Student: What is the target, and where does the binder sit?

Tutor: It is a thioesterase from Pseudomonadota bacteria. The site spans helices bearing hydrophobic and acidic residues, and strands where hydrophobic side chains lie beside arginines. Every structure and binding outcome here is computed rather than measured.

Student: The target sequence is: MTPFEGHDGTYSAPVTLADRKVPAEWIDYNGHMNVAYYIMAIDQALDQFLEDELGIGEAHAARVRQGPYALQSHVQFLGELLEGASFSVSVRLIDCDAKRMHVFLELHSDGSLAATCEQMLMNVDLETRRSTPYPDWAQSRMAVMLEAHSTLERPAQLGAAIGIRRKV

The starting 70-residue minibinder is: GKYESFYEKLSPEQAALWLQFQEEFQKAIQEYLEENGLSEDDDLDFSDNDELNNYFEFKEEFYEELLKKQ

The two are predicted to dock like this:
């Protein structure tokens, strides 16, 4: 893979974004982080990941009018966050093809997994409103990332169906 | 990064609207796939779907309007 500005062409497994703190504005009346902000924080992390690690984020979308859109999103809320808690989000690529990325995100706070998000992303051309392949250079970056991330132990939440589980 | 600063400026009402938009968009996509007998594996063409086109346009307008007010 060819390096690009601010990136050496290699990937940490997983990619972890910088720590953030829960601001007061995200806290509901009962002193807990509102679920909307969990999803928003995860989406912010995904946007930053797409921009910094793959180059298919906001700048790319502005230039070529294309970008990934989530066709499915599955979120699990596993722990509460309070005002001022530090948290980080990690992103891993589970699989990809010419048009799609299957990603898994984890939100961690104080060493504990507080939320997960599994998404299927499809590249859409906003001028034609059709699904379209990612550029070849982006596909090359995804392939390198996928190889690096294939070393990770699969999370227990990956592919989990919603349902009441009963002994068979 | 600048994306983090942008989202931190959202009011609770704006955050709720953003979440509602995301949920409605996801639902509209799944309904489109089901109604047309399509899956995520297919070559998808949203150009004739007015509801989805309205959500694509709303997303662009929502972010532009929000940034203008910042």
């Amino acid at each position: 893979m060819t390096p690009f500005e601010g990136h050496d062409g290699t990937y940490s497994a997983p990619v972890t974004l910088a720590d953030r703190k829960v601001p007061a504005e995200w806290i509901d009346y009962n002193g807990h982080m509102n679920v909307a902000y969990y999803i928003m924080a995860i989406d912010q992390a995904l946007d930053q990941f797409l921009e910094d690690e793959l180059g298919i984020g906001e700048a790319h979308a502005a230039r070529v009018r294309q970008g990934p859109y989530a066709l499915q999103s599955h979120v699990q809320f596993l722990g509460e966050l309070l005002e001022g808690a530090s948290f980080s989000v990690s992103v891993r690529l589970i699989d990809c093809d010419a048009k799609r990325m299957h990603v898994f995100l984890e939100l961690h706070s104080d060493g504990s997994l507080a939320a997960t998000c599994e998404q299927m992303l499809m590249n859409v051309d906003l001028e034609t409103r059709r699904s379209t392949p990612y550029p070849d250079w982006a596909q090359s970056r995804m392939a390198v990332m996928l190889e690096a991330h294939s070393t990770l132990e699969r999370p227990a939440q990956l592919g989990a169906a919603i349902g009441i589980r009963r002994k068979v | 990064g600048k994306y983090e600063s942008f989202y931190e400026k959202l009011s609770p009402e704006q955050a709720a609207l953003w979440l509602q938009f995301q949920e409605e968009f996801q639902k509209a996509i799944q309904e489109y796939l089901e109604e047309n007998g399509l899956s995520e594996d297919d070559d998808l063409d949203f150009s004739d779907n007015d509801e989805l086109n309205n959500y694509f346009e709303f997303k662009e307008e929502f972010y532009e309007e929000l940034l203008k007010k910042q």

Each trial mutates the parent, the best design so far. What do binder mutations Leu44 to Val and Phe46 to Ile do?

Tutor: Predicted affinity is much lower. In the parent, these loop residues form backbone hydrogen bonds with target Ser131 and Arg129, and Phe46 rests against Arg129. The variant cannot be placed reliably. Smaller, beta-branched side chains may support that backbone pairing poorly.

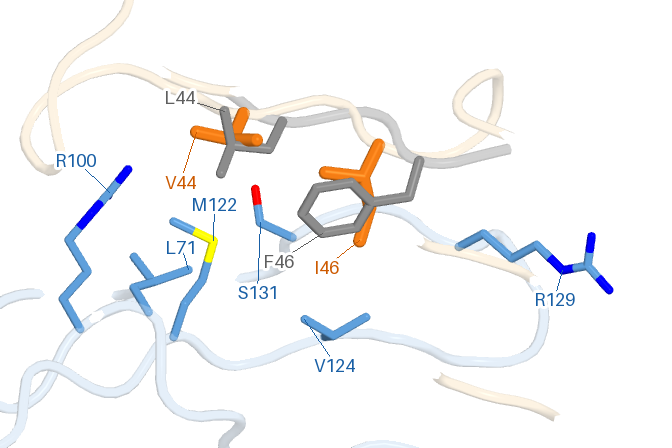
Leu44 to Val and Phe46 to Ile, with old side chains gray, new ones orange, and target residues, including Arg129 and Ser131, blue. Throughout, dashed lines are the polar contacts of just the one model drawn; the text goes by what most predictions agree on, which may be fewer bonds.

Student: What about Gly1 to Ser with Glu57 to Asp?

Tutor: Predicted affinity is higher, so this becomes the parent. Position 1 only grazes target Gln48 either way. On the binder's second helix, Glu57 hardly reaches target Arg129, whereas the shorter Asp forms a salt bridge with it. That plausibly helps, though neither mutation is tested alone.

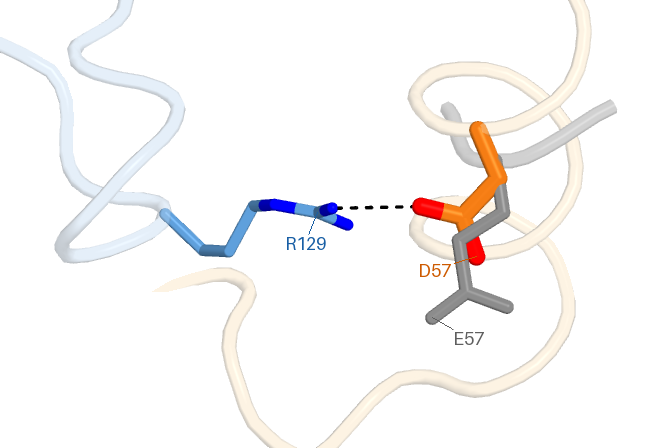
Glu57 to Asp beside target Arg129.

Student: And Ser11 to Val with Leu67 to Glu?

Tutor: The pair has lower predicted affinity and is dropped. A backbone hydrogen bond from position 11 to target Tyr37 fades to a marginal contact. Position 67 loses its faint contact with target Glu58, possibly through repulsion between the carboxylates.

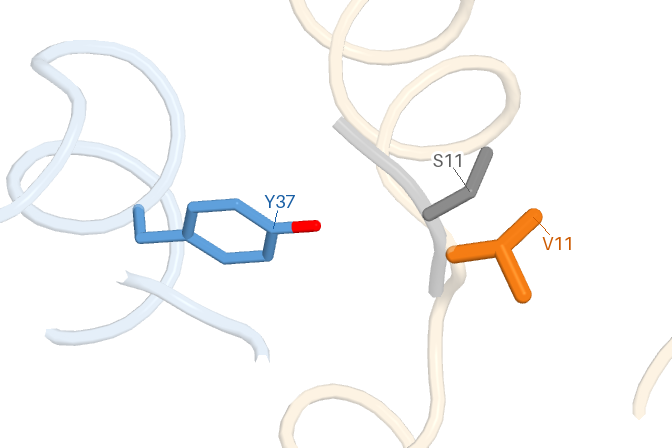
Ser11 to Val beside target Tyr37.

Student: How do Phe56 to His and Leu67 to Ala fare?

Tutor: Predicted affinity is lower, and the parent stays. Phe56 lies against target Tyr69, Val124, Leu126 and Arg129; the smaller, more polar His keeps only Leu126. This patch seems to prefer a large hydrophobic ring, although Ala67 also gives up a slight contact with target Glu58.

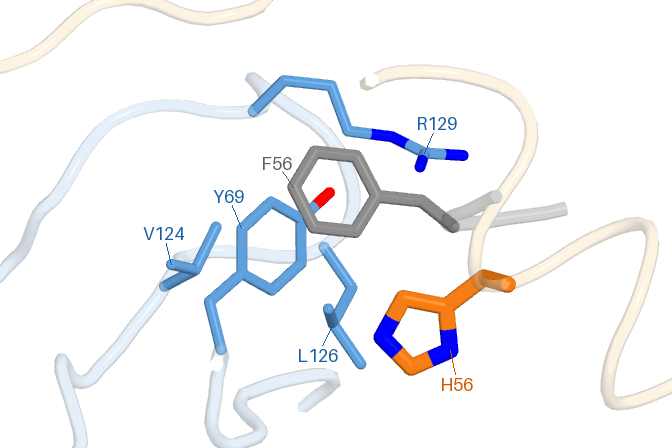
Phe56 to His among target Tyr69, Val124, Leu126 and Arg129.

Student: What of Phe25 to Met, Gln26 to Asn and Leu44 to Phe?

Tutor: They give far lower predicted affinity, with no dependable pose. In the parent, Phe25 meets target Tyr69, Gln26 hydrogen-bonds to the backbone of target Ser73, and Leu44 pairs with target Ser131. Any of these could be disturbed.

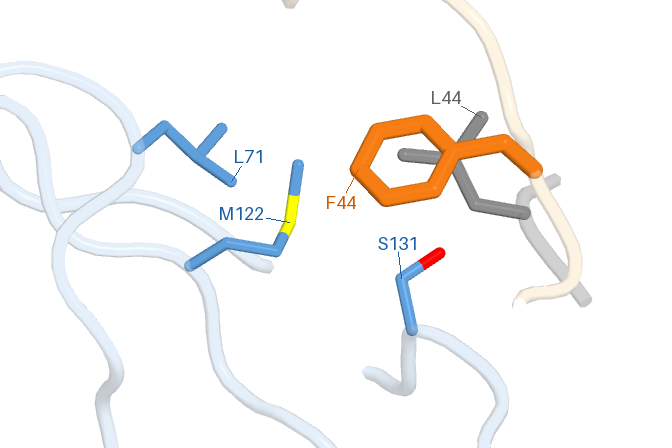
Leu44 to Phe near target Leu71, Met122 and Ser131.

Student: And Phe25 to Val with Gln26 to His?

Tutor: Predicted affinity is lower than the parent's. Val25 loses target Tyr69, while His26 loses the bond to target Ser73 and only skims the strand. The reach of both original side chains probably matters.

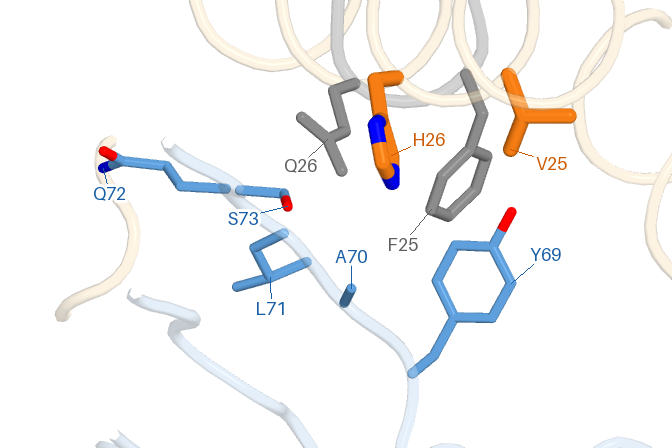
Phe25 to Val and Gln26 to His along target Tyr69 through Ser73.

Student: What happens with Leu10 to Ile, Tyr63 to Lys and Leu67 to Phe?

Tutor: Predicted affinity is higher, and all three carry forward. Ile10 keeps its contact with target Met40 and adds packing against Tyr37. Lys63 replaces a hydrogen bond to target Asp47 with a salt bridge, suiting that acidic surface. Position 67 remains peripheral. The credit cannot be divided among them.

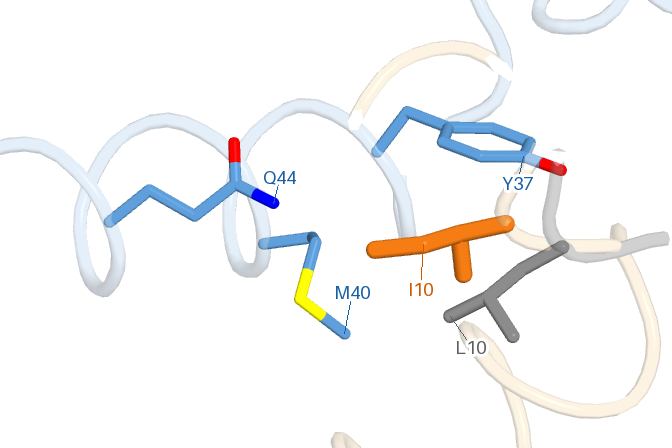
Leu10 to Ile near target Tyr37, Met40 and Gln44.

Student: What about Ala15 to Gln with Asp41 to Ser?

Tutor: Higher predicted affinity makes this the new parent. Position 15 trades target Ala36 and Tyr37 for Met40, while position 41 still just brushes target Arg100. Elsewhere, binder Ser5 and Tyr7 gain hydrogen bonds to target Gln44 and Asp43, though Ile10 loses Tyr37. The benefit may be indirect.

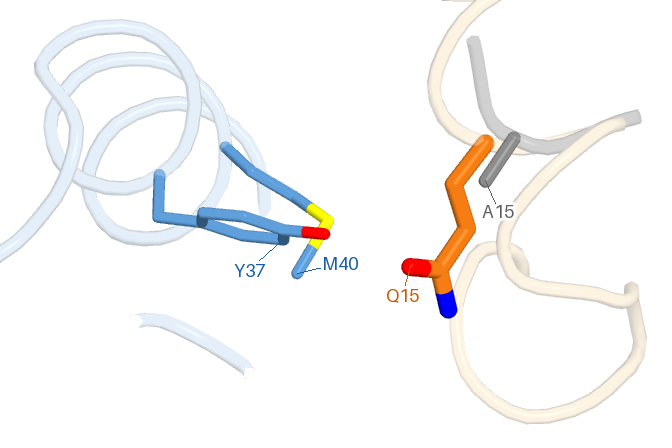
Ala15 to Gln near target Tyr37 and Met40, with the old binder laid onto the new pose.

Student: And Phe6 to Tyr with Gln15 to Glu?

Tutor: Predicted affinity is much lower, and no reliable placement emerges. The parent's Phe6 scarcely meets target Glu58, and Gln15 leans on target Met40. A charge against that hydrophobic residue could be costly, but Tyr6 may contribute too.

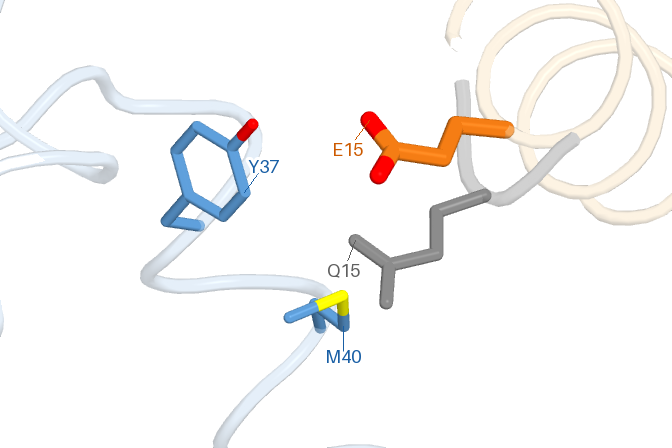
Gln15 to Glu near target Tyr37 and Met40, with the variant laid onto the parent's pose.

Student: How about Leu19 to Ile with Glu40 to Phe?

Tutor: This trial has far lower predicted affinity. In the parent, Leu19 contacts target Ala36 and Met40, and binder Glu40 contacts target Arg100 and Met120. Without a trustworthy pose for the variant, the contacts cannot show which mutation is responsible.

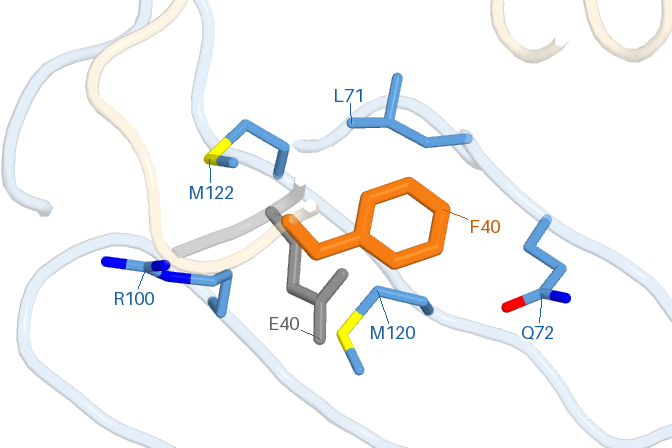
Glu40 to Phe near target Leu71, Arg100 and Met120.

Student: What do Asp42 to Glu and Glu60 to Met do?

Tutor: They leave predicted affinity much lower. Position 42, previously marginal, gains a salt bridge with target Arg100 but approaches the like-charged Asp97. Met60 exchanges a salt bridge with target Arg65 for packing on Arg65 and Leu126. The binder shifts and loses the Ser5 and Tyr7 hydrogen bonds, so the losses apparently outweigh the gains.

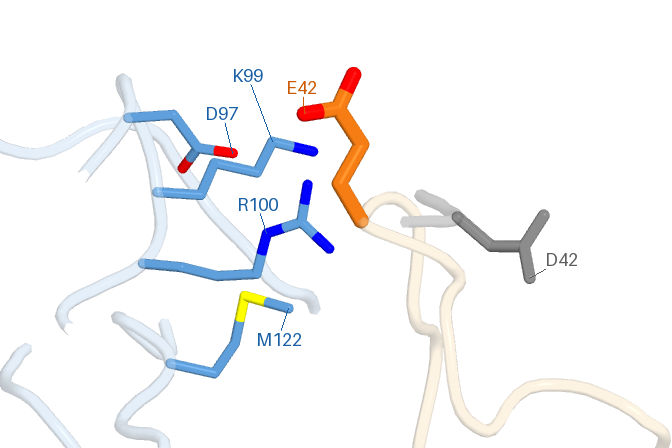
Asp42 to Glu near target Asp97, Lys99 and Arg100.

Student: And Gln26 to Met with Ile29 to Phe?

Tutor: Again predicted affinity is far lower. Phe29 touches target Leu71 just as Ile does. Met26 still lies along the strand, but lacks the amide that now bonds Gln26 to the Leu71 backbone. That exposed backbone may need a polar partner of suitable length.

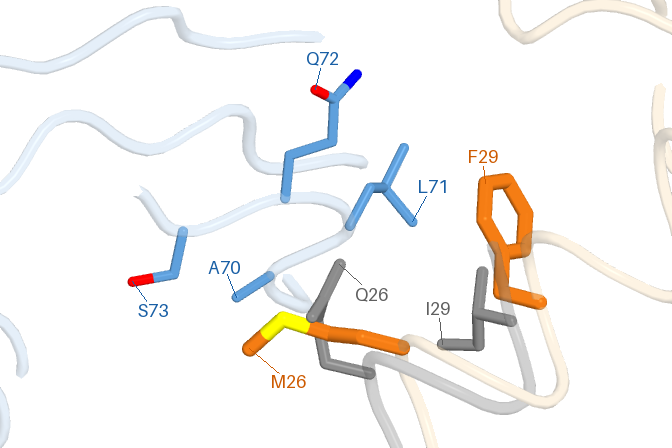
Gln26 to Met and Ile29 to Phe along target Ala70 through Ser73.

Student: What about Ala16 to Leu with Glu40 to Phe?

Tutor: Predicted affinity is higher, and both join the parent. Leu16 reaches target Tyr37, where Ala has no lasting contact. Phe40 keeps the backbone hydrogen bond to target Arg100 but loses packing there and on Met120. Since Phe40 is tolerated here, Leu19 to Ile looks the likelier cause of the earlier drop, unless Leu16 is compensating.

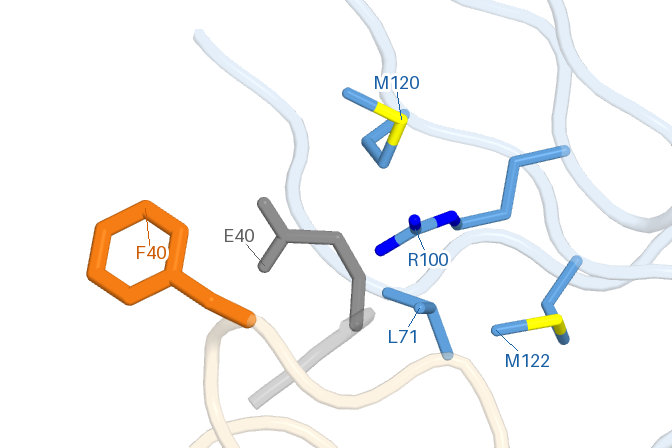
Glu40 to Phe beside target Leu71, Arg100, Met120 and Met122.

Student: And Gln22 to Met with Phe67 to Leu?

Tutor: This pair is kept, with higher predicted affinity. Met22 loses a hydrogen bond to target Asp43, and neither residue at 67 holds a contact, so the local contacts do not explain it. Elsewhere, binder Leu19, Glu23 and Gln30 gain packing against target Ala36, Ile39 and Gln72, perhaps because the first helix settles differently.

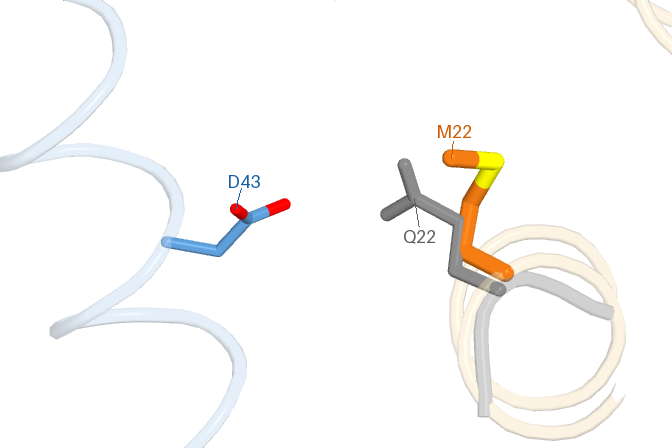
Gln22 to Met beside target Asp43.

Student: How do Gln15 to Val and Phe56 to Met fare?

Tutor: Predicted affinity is much lower. Val15 adds target Ala36 and Tyr37 to its Met40 contact, while Met56 loses target Leu126. The binder also moves, taking Tyr3 off target Asp47 and Glu51, and Tyr7 off Met40, which may cost more than the added packing supplies.

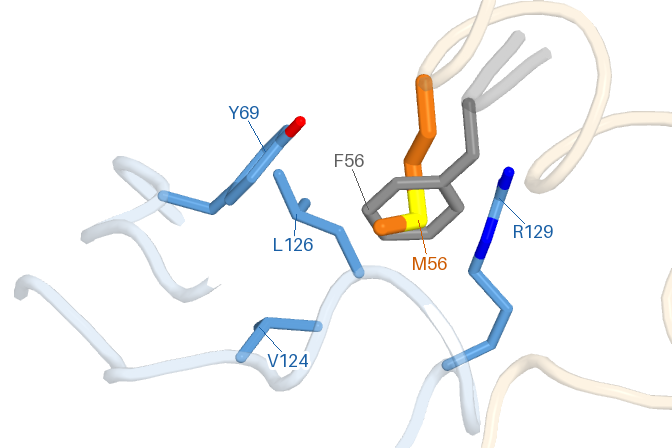
Phe56 to Met among target Tyr69, Val124, Leu126 and Arg129.

Student: What of Phe40 to Lys with Ser47 to Gln?

Tutor: Predicted affinity is essentially unchanged, so the parent stays. Lys40 retains the backbone bond to target Arg100, suggesting the side chain matters little. Gln47 turns glancing contacts with target Thr128 and Arg129 into packing and a hydrogen bond to the Thr128 backbone, without evident net benefit.

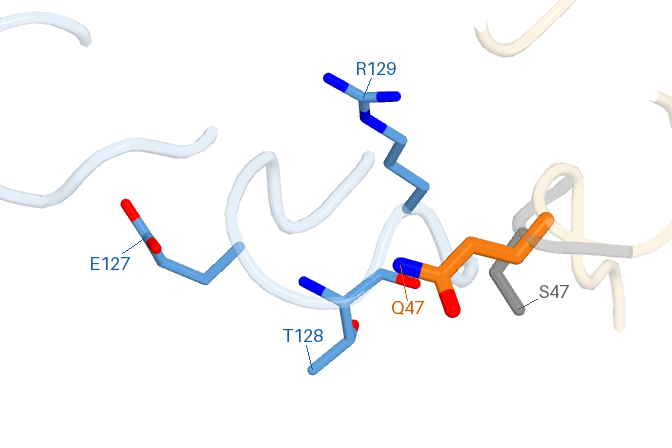
Ser47 to Gln near target Glu127, Thr128 and Arg129.

Student: And Ser41 to Asp with Phe56 to Met?

Tutor: Here predicted affinity is lower. Asp41 gains a salt bridge with target Arg100, but Met56 loses target Val124 and Leu126. Every replacement of Phe56 accompanies a decline, suggesting its ring fits best, though it never changes alone.

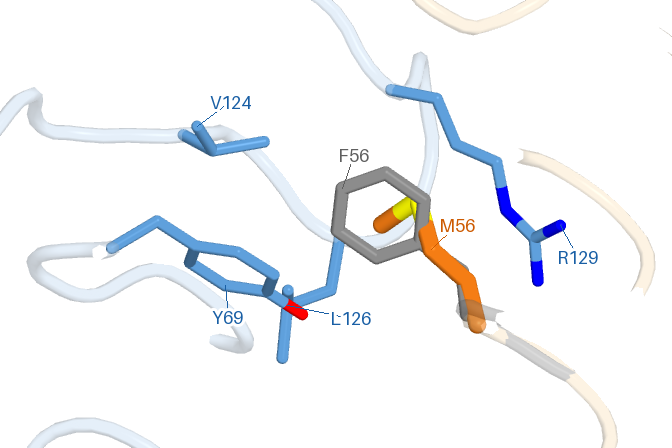
Phe56 to Met against target Tyr69, Val124, Leu126 and Arg129.

Student: Which design is best overall?

Tutor: The parent established by Gln22 to Met and Phe67 to Leu, with far higher predicted affinity than the start and a confidently modelled interface. It carries Ser1, Ile10, Gln15, Leu16, Met22, Phe40, Ser41, Asp57 and Lys63, with Leu67 restored.

Its sequence is: SKYESFYEKISPEQQLLWLQFMEEFQKAIQEYLEENGLSFSDDLDFSDNDELNNYFDFKEEFKEELLKKQ

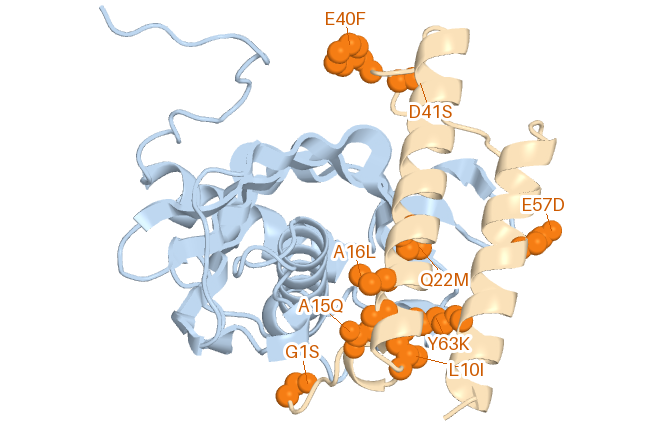
The final complex, with the target pale blue, the binder pale orange, and side chains that differ from the start as orange spheres.

Student: So what does this target want from a binder?

Tutor: On the target's helices, the predictions favor packing by binder Tyr7, Gln15, Leu16 and Leu19 around Tyr37 and Met40. Along its strands, they favor aromatic Phe25 and Phe56 against target Tyr69, Gln26's amide at the Leu71 backbone, and a loop with hydrophobic Leu44 and Phe46 whose backbone pairs with target Ser131 and Arg129. They also favor complementary charges: in the final model, binder Asp57, Glu60 and Lys63 meet target Arg129, Arg65 and Glu58.

Because mutations come in groups, single-position advice is inference. Still, the predictions disfavor shrinking those aromatics, replacing Gln26 or Leu44, putting Glu or Val at 15 or Ile at 19, and trading the Glu60 salt bridge for extra packing.